An adenine DNA glycosylase from Paenibacillaceae presents a binder with a mixed chemical problem. At the site in question, long, positively charged side chains lie near an aspartate, glutamines, tyrosines and a glycine-rich loop with exposed backbone. These polar groups interact well with water, so a binder that covers them has to offer suitable partners in exchange.

Target sequence: MDVLSVKTAFFWDTLNVWFDKNHRDYPWRHTKDPYHILIAEFLLQQTHVRKVEEVYTSLLNHFPNVKELGEASESRLIDIISPIGLIYRAKRIKSTANQVYFDYNGKIPDRFKDLMVLSGVGDYIANAVLCYGYHQNTVPIDTNVIRLFIRYFDLSSDKPRPRTDKVLAEQIKNLYAFDFDYRTANWAVLDFAGLVCIMIKPKCPECPLQKHCSYYNKKTSDS

Starting minibinder, 65 residues: MSEKAKRIAEKYEFDSDEMVQLKYALEDAAEIYGLSFDKMTEKQFRNFLYKFNPSQFGDIFPEEQ

Predicted structure:
């Protein structure tokens, strides 16, 4: 087994064990309904996660499908997703729901290119819906994912902004080599990046990935 | 979309997620605050985007760090 294969196996085995004991818990992780996933991800783009949890639960209780969400009066929807500053978010959510209802017969699309047609949906949300709602092997990539993979695997980018580097995105996807499901893998990466391998002062002394982490080994070698 | 917004999206190579958020930021600026991005400096524009969605636009504010 070559060095990269050992390093990659260690990464995923460690994250899987770590995630089992340390995962964050959100209502949208307890569903496989693509509609629920789309609503959660739409809210997460623009709202602090603590506010998303309350609004998410209330929205789905009042509007259990895209037909009811699309038909909702704006004033009622604003009352549910209030407070101040959410007025245009109500119109955006309603517009997306109506696209699904009228253009896709009420079914959240199960193909990347069809999801990308939906108002308010970009690469991240499309891949999240496919993975979490349709059990497809997709990777929603954000700056947290990129940070963890660059640090651990010593990846680099030819682009000024790594988040726009499609070559880097493919390198990350090719490192998804494990024997558990992609939902678990994607959540483990997000939670690990958010709790351990954080942007500022990463918790390297207590990090279970230390042994094979390029960032940590370079840091300790240079000192 | 305004020409200034297009130039900034091209300069920073905005991805599809950022283009969605840029569209929303421009709508909010016009409809909530009565602002015209064509009259803003690039710095003012970046500051508005950062305040609108820091998680999406934080890496285009290196001058503020």
């Amino acid at each position: 087994m070559d060095v990269l294969s050992v390093k990659t196996a260690f990464f995923w085995d460690t994250l899987n064990v770590w995630f089992d004991k340390n995962h964050r818990d959100y209502p949208w992780r307890h569903t496989k309904d693509p509609y629920h996933i789309l609503i959660a991800e739409f809210l997460l783009q623009q709202t602090h996660v603590r506010k998303v949890e309350e609004v998410y639960t209330s929205l789905l209780n009042h509007f259990p499908n895209v037909k009811e969400l699309g038909e909702a009066s704006e004033s009622r929807l604003i009352d549910i997703i209030s407070p101040i500053g959410l007025i245009y978010r109500a119109k955006r959510i309603k517009s997306t729901a109506n696209q699904v209802y009228f253009d896709y017969n009420g079914k959240i699309p199960d193909r990347f290119k069809d999801l990308m047609v939906l108002s308010g949906v970009g690469d991240y949300i499309a891949n999240a819906v496919l993975c979490y709602g349709y059990h497809q092997n997709t990777v929603p990539i954000d700056t947290n994912v990129i940070r963890l993979f660059i640090r651990y695997f010593d990846l680099s980018s030819d682009k000024p902004r790594p988040r726009t580097d499609k070559v880097l995105a493919e390198q990350i996807k090719n490192l998804y080599a494990f024997d558990f499901d992609y939902r678990t893998a994607n959540w483990a990466v997000l939670d690990f990046a958010g709790l351990v391998c954080i942007m500022i002062k990463p918790k390297c002394p207590e990090c279970p990935l230390q042994k094979h982490c390029s960032y940590y080994n370079k840091k300790t070698s240079d000192s | 979309m305004s020409e200034k917004a297009k130039r900034i999206a091209e300069k920073y190579e905005f991805d599809s997620d950022e283009m969605v958020q840029l569209k929303y930021a421009l709508e909010d600026a016009a409809e909530i605050y009565g602002l015209s991005f064509d009259k803003m400096t690039e710095k003012q524009f970046r500051n508005f985007l950062y305040k609108f969605n820091p998680s999406q636009f934080g890496d285009i504010f290196p001058e503020e760090q």

All structures here are computed, and each effect reflects a prediction model's assessment of the interface, not a measurement.

In the starting model, most contacts come from the binder's second helix and the loop before it, with others from helix 1 and the region of helix 4. Each candidate is made from the baseline, the best design so far, and compared with it. Mutations carry forward only when a candidate becomes the baseline.

## Candidate 1: A25G+N53P

With A25G+N53P, predicted binding is reduced. Binder A25, in helix 2, has no consistent target contact, while loop residue N53 hydrogen bonds to the backbone of target Q45. The candidate cannot be placed reliably. Proline lacks asparagine's hydrogen-bonding amide and glycine tends to loosen helices, so either mutation could contribute.

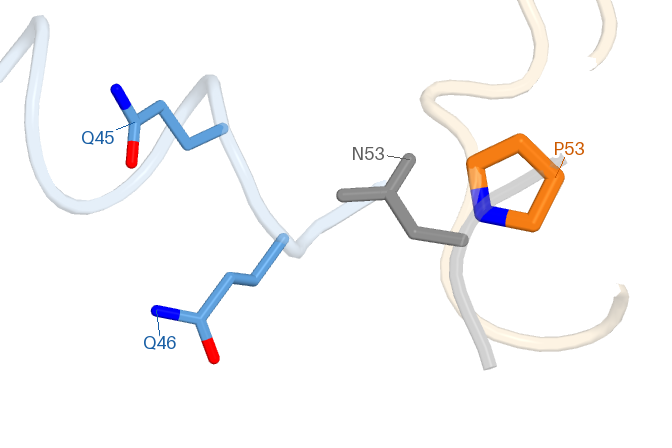
N53P laid onto the earlier pose, with the old side chain gray, the new one orange, and target Q45 and Q46 blue. Only one of the repeated predictions is pictured each time, with dashes for its possible hydrogen bonds; the discussion ignores those that don't recur across predictions.

## Candidate 2: D17E+N53S

D17E+N53S is expected to be a weaker binder. In helix 2, binder D17 rests against target G122 and Y124 and hydrogen bonds to the backbone of D123 and Y124. The new pose is uncertain, but glutamate may be too long for that niche, and serine may be too short to keep N53's bond to target Q45.

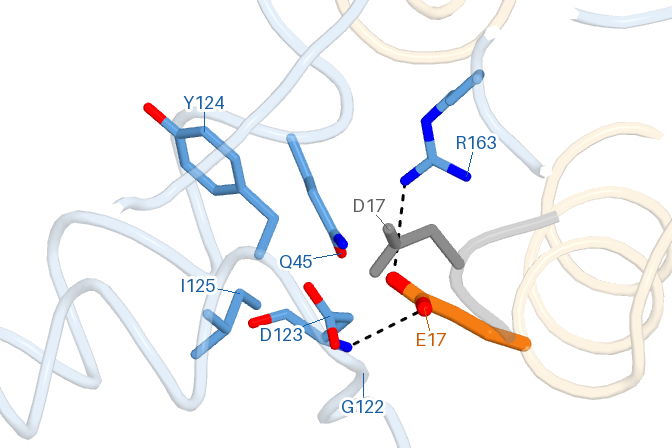
D17E with target Q45, G122, D123, Y124, I125 and R163.

## Candidate 3: E13Y+E18R

E13Y+E18R lowers predicted binding. Binder loop residue E13 forms a salt bridge with target K159 and touches T164, while binder E18, in helix 2, pairs with target R161 and R163. No dependable pose emerges. Removing both acids and adding a positive charge plausibly mismatches this basic patch, though the effects cannot be separated.

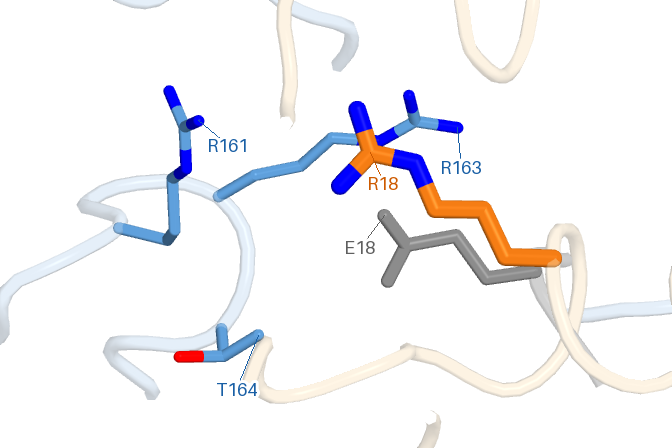
E18R with target R161, R163 and T164.

## Candidate 4: E18K

E18K alone is expected to give a much weaker binder. Lysine replaces the carboxylate that pairs with target R161 and R163, and the model no longer settles on a binding arrangement. The likely reason is that attraction has become repulsion.

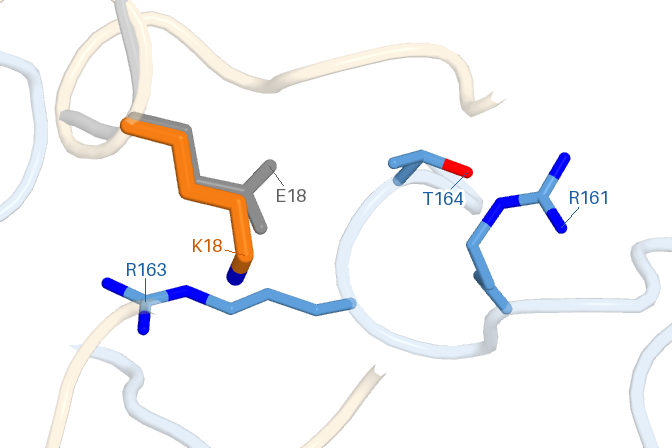
E18K beside target R161, R163 and T164.

## Candidate 5: Y12Q+D15Q

For Y12Q+D15Q, predicted binding is greatly reduced. Binder Y12, in helix 1, lies against target R161 and hydrogen bonds to it through its own backbone, and binder loop residue D15 pairs with target R163. The new contacts are unresolved. Glutamine supplies neither a ring nor a charge, and either loss could matter.

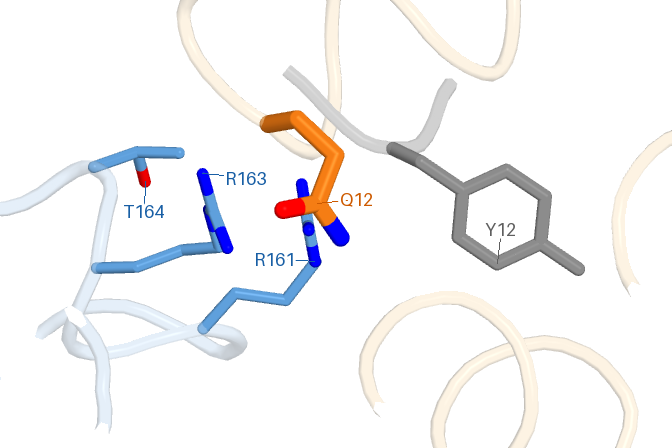
Y12Q laid onto the earlier pose, with target R161, R163 and T164.

## Candidate 6: E31D+Q56Y

E31D+Q56Y improves predicted binding and becomes the baseline. In helix 2, the shorter D31 keeps the contact with target Y88 and adds a hydrogen bond to it. In helix 4, Y56 trades glutamine's hydrogen bond to target R163 for packing against target Q45.

Elsewhere, binder D17 gains a salt bridge to target R163, and binder Y12 stops packing against target R161. The benefit may come from either mutation, directly or through this rearrangement.

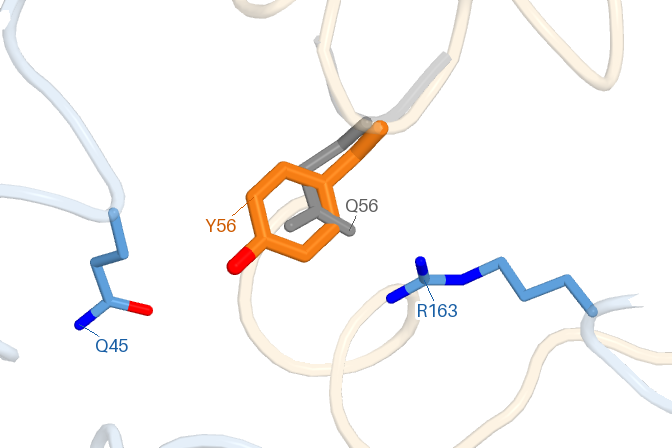
Q56Y with target Q45 and R163.

## Candidate 7: D59L

D59L is expected to be a weaker binder. In this baseline, D59 in helix 4 only grazes target T143, whereas leucine sits against it. Closer packing need not compensate for a lost charge: D59 pairs with target R161 in the starting model, so an acid here may still offer useful attraction.

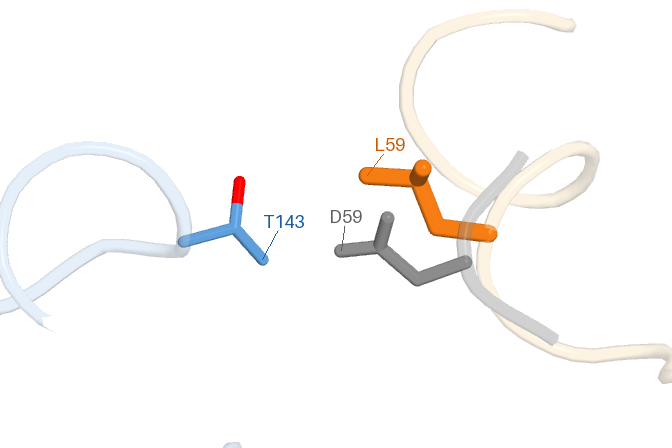
D59L beside target T143.

## Candidate 8: V20R

V20R sharply reduces predicted binding. Binder V20, in helix 2, fits against target G120, and the arginine version has no trustworthy pose. Glycine allows a close approach to the target backbone, which probably suits a compact, nonpolar side chain better than a long, charged one.

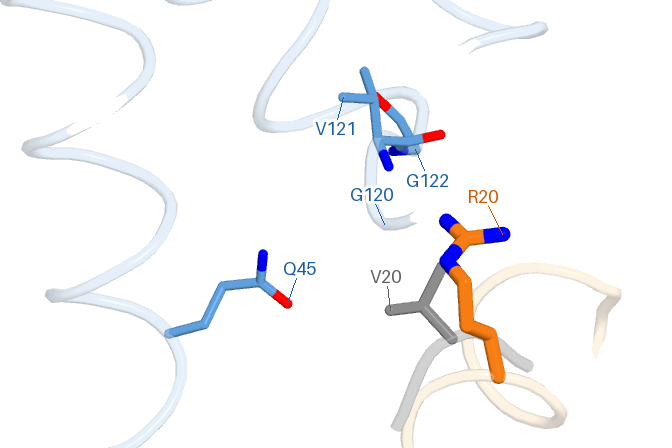
V20R with target Q45, G120, V121 and G122.

## Candidate 9: L26A+I60V

L26A+I60V is expected to be a stronger binder, and both mutations join the baseline. Position 26 in helix 2 has no lasting target contact before or after. In helix 4, trimming I60 to valine leaves only a light touch on target R161, while binder Y24 gains packing against target G120. The smaller side chains might let the binder settle differently, but their own contacts do not explain the gain.

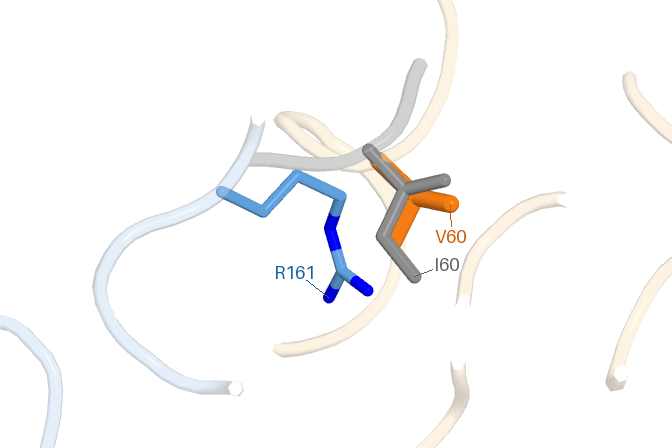
I60V beside target R161.

## Candidate 10: E27N+D59E

With E27N+D59E, predicted binding falls. Binder E27, in helix 2, forms a salt bridge with target R92, whereas neutral N27 finds no regular partner. Position 59 goes from no persistent contact to resting against target T143. The lost charge pair may outweigh that packing, although neither mutation is tested alone.

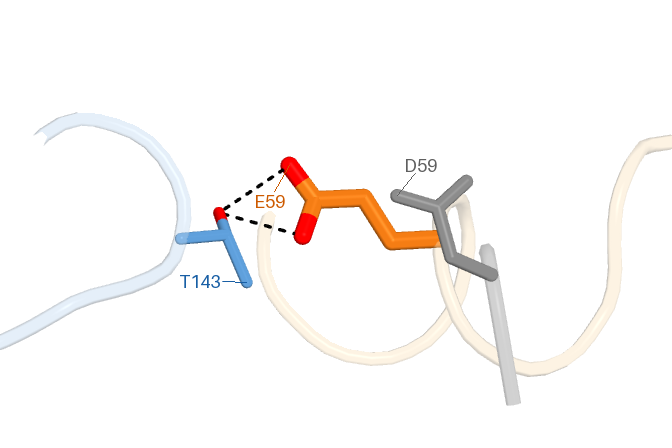
D59E beside target T143.

## Candidate 11: D17Y+V60W

D17Y+V60W is expected to be a far weaker binder. Position 17 loses its hydrogen bonds to the backbone of target D123 and Y124 and its salt bridge to R163. The tyrosine instead hydrogen bonds to target Q45 and lies along G120, V121 and G122. Binder W60 leans on target R161, which valine only brushes.

The pose also shifts. Binder Y12 gains packing against target P160 and R161 but loses its backbone hydrogen bond. Binder S16 loses its bond to the backbone of target D123, binder E18 stops packing against target R163, and binder D15 approaches the like-charged target D123. The added bulk seems to displace a well-matched polar network.

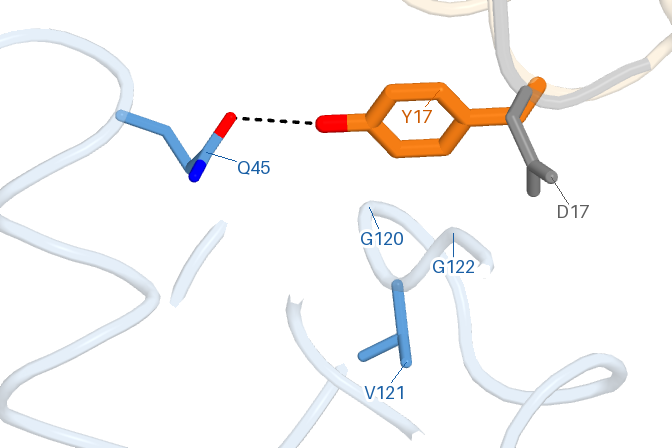
D17Y with the old binder laid onto the new pose, near target Q45, G120, V121 and G122.

## Candidate 12: N53D+V60I

N53D+V60I greatly reduces predicted binding, and the pose is uncertain. V60I restores the starting isoleucine, which contacts target R161 in earlier models. N53D swaps an amide for a charged group that cannot donate a hydrogen bond, possibly breaking the link to the backbone of target Q45. That explanation is plausible but not isolated here.

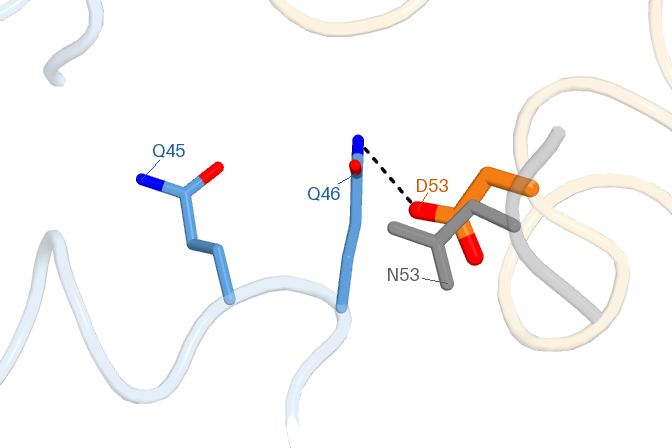
N53D with target Q45 and Q46.

## Candidate 13: E27Y+N53Y

E27Y+N53Y is expected to bind much more weakly. Bulky rings replace the acid that pairs with target R92 and the amide that bonds to target Q45. Without a reliable pose, lost polar contacts and crowding both remain possible causes.

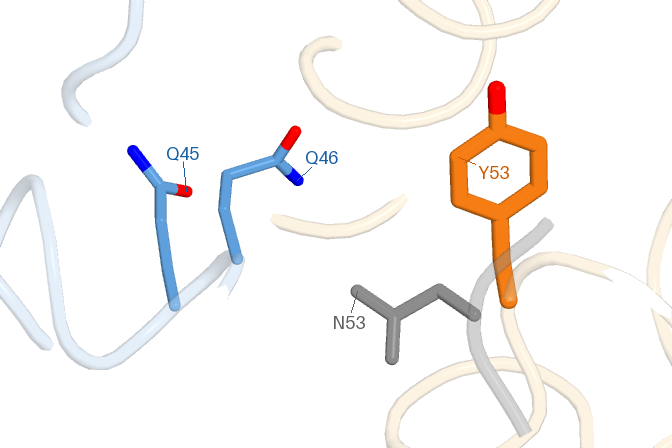
N53Y laid onto the earlier pose, with target Q45 and Q46.

## Candidate 14: S55A

S55A leaves predicted binding essentially unchanged. Neither serine nor alanine at this helix 4 position keeps contact with the target, suggesting that the hydroxyl contributes little. The baseline retains S55.

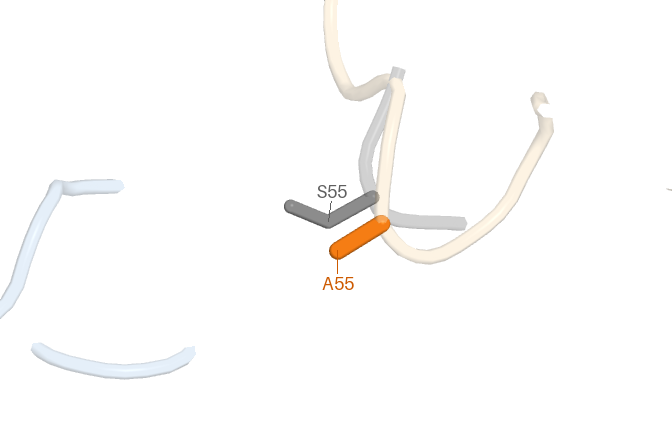
S55A, with no target residue close enough to draw.

## Candidate 15: E27D+D28N

For E27D+D28N, predicted binding drops steeply. Binder E27 and D28, neighbours in helix 2, both pair with target R92. The candidate's placement is unclear, but shortening one acid while neutralizing the other could leave that arginine poorly matched.

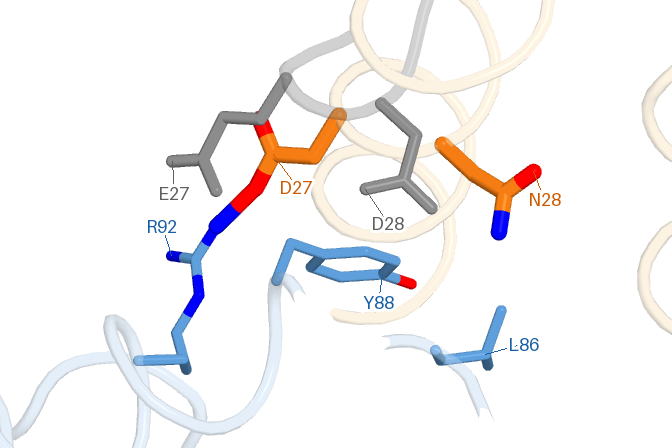
E27D and D28N with target L86, Y88 and R92.

## Candidate 16: E18K

E18K, now made on the updated baseline, again greatly reduces predicted binding. This time the contacts are visible: the salt bridges to target R161 and R163 vanish, and binder K18 sits near the positive R163. Target R161 also hydrogen bonds to the backbone of binder V60 instead of Y12. The close like charges support the earlier inference of repulsion.

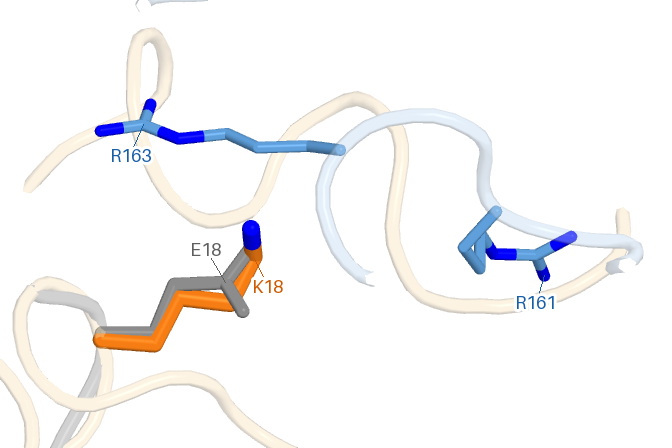
E18K with target R161 and R163.

## Candidate 17: E64L

E64L is expected to be a stronger binder and becomes the baseline. Neither side chain at this position in the binder's tail engages the target consistently. However, binder Y56 now lies against target R163, and binder D59 contacts target T143 and forms a salt bridge with R161. The effect appears indirect, perhaps through the positioning of helix 4.

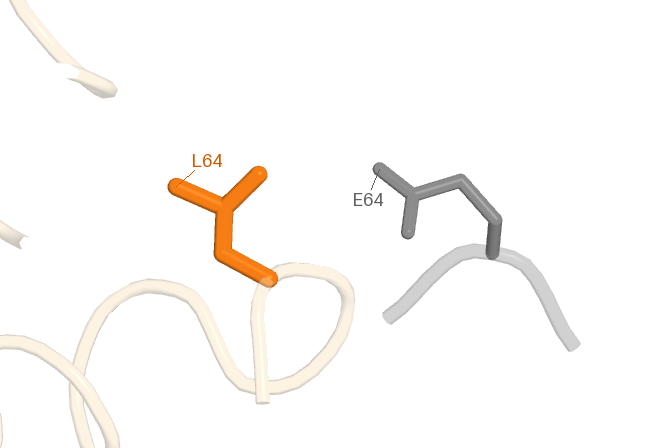
E64L with the old binder laid onto the new pose and no target residue close enough to draw.

## Candidate 18: F14W

With F14W, predicted binding is greatly reduced. Binder loop residue F14 only skims target R161, and tryptophan makes similarly faint contact with R161 and T164. Binder D59 loses its salt bridge to R161, while binder D28 gains one to target R89. These changes do not readily explain so large a drop; the bigger ring may disturb the binder's own packing.

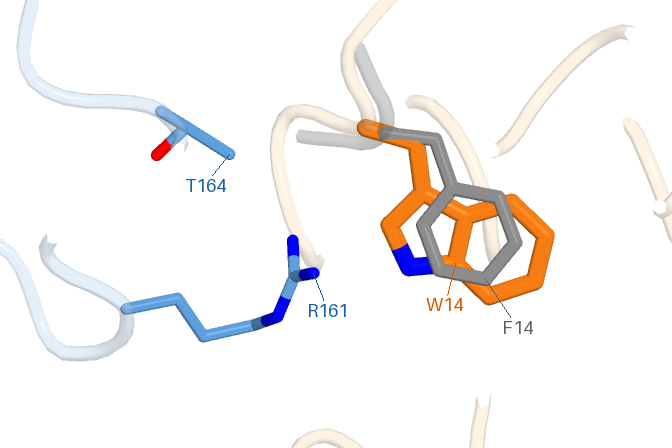
F14W with target R161 and T164.

## The resulting design

The best design is candidate 17, which carries L26A+E31D+Q56Y+I60V+E64L. It is expected to be a much stronger binder than the starting design, and its interface is modelled with confidence.

Final sequence: MSEKAKRIAEKYEFDSDEMVQLKYAAEDAADIYGLSFDKMTEKQFRNFLYKFNPSYFGDVFPELQ

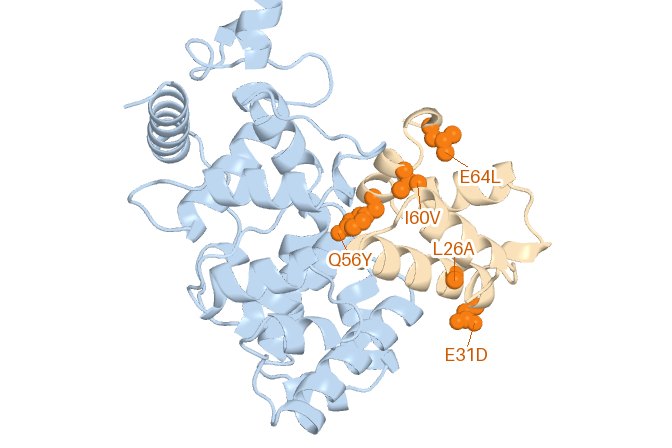
The final complex, with the target pale blue, the binder pale orange and the side chains that differ from the start as orange spheres.

## What this target wants from a binder

The predictions favor acids facing the target's basic residues. Binder E13, D15, D17, E18 and D59 meet the patch formed by target K159, R161 and R163, while binder E27 and D28 meet target R92. The evidence is clearest at binder position 18, where charge reversal alone is strongly disfavored on different baselines.

Along the target's G120 to Y124 stretch, the models favor compact binder residues: S16 and D17 for hydrogen bonds, and nonpolar V20 for close packing. The binder's Q21 and N53 amides engage target Q45, although N53 is only ever mutated alongside another position. Binder Y12, Y24 and Y56 lie against target arginines, and binder D31 and I32 cover target Y88.

The predicted gains come from mutations around this polar network, some with no target contact at all. The predictions argue against positive charge at binder positions 18 and 20, tryptophan at 14 and leucine at 59. Paired mutations also suggest caution about enlarging D17, replacing N53 or removing the acids that face the target's arginines, even in exchange for more packing.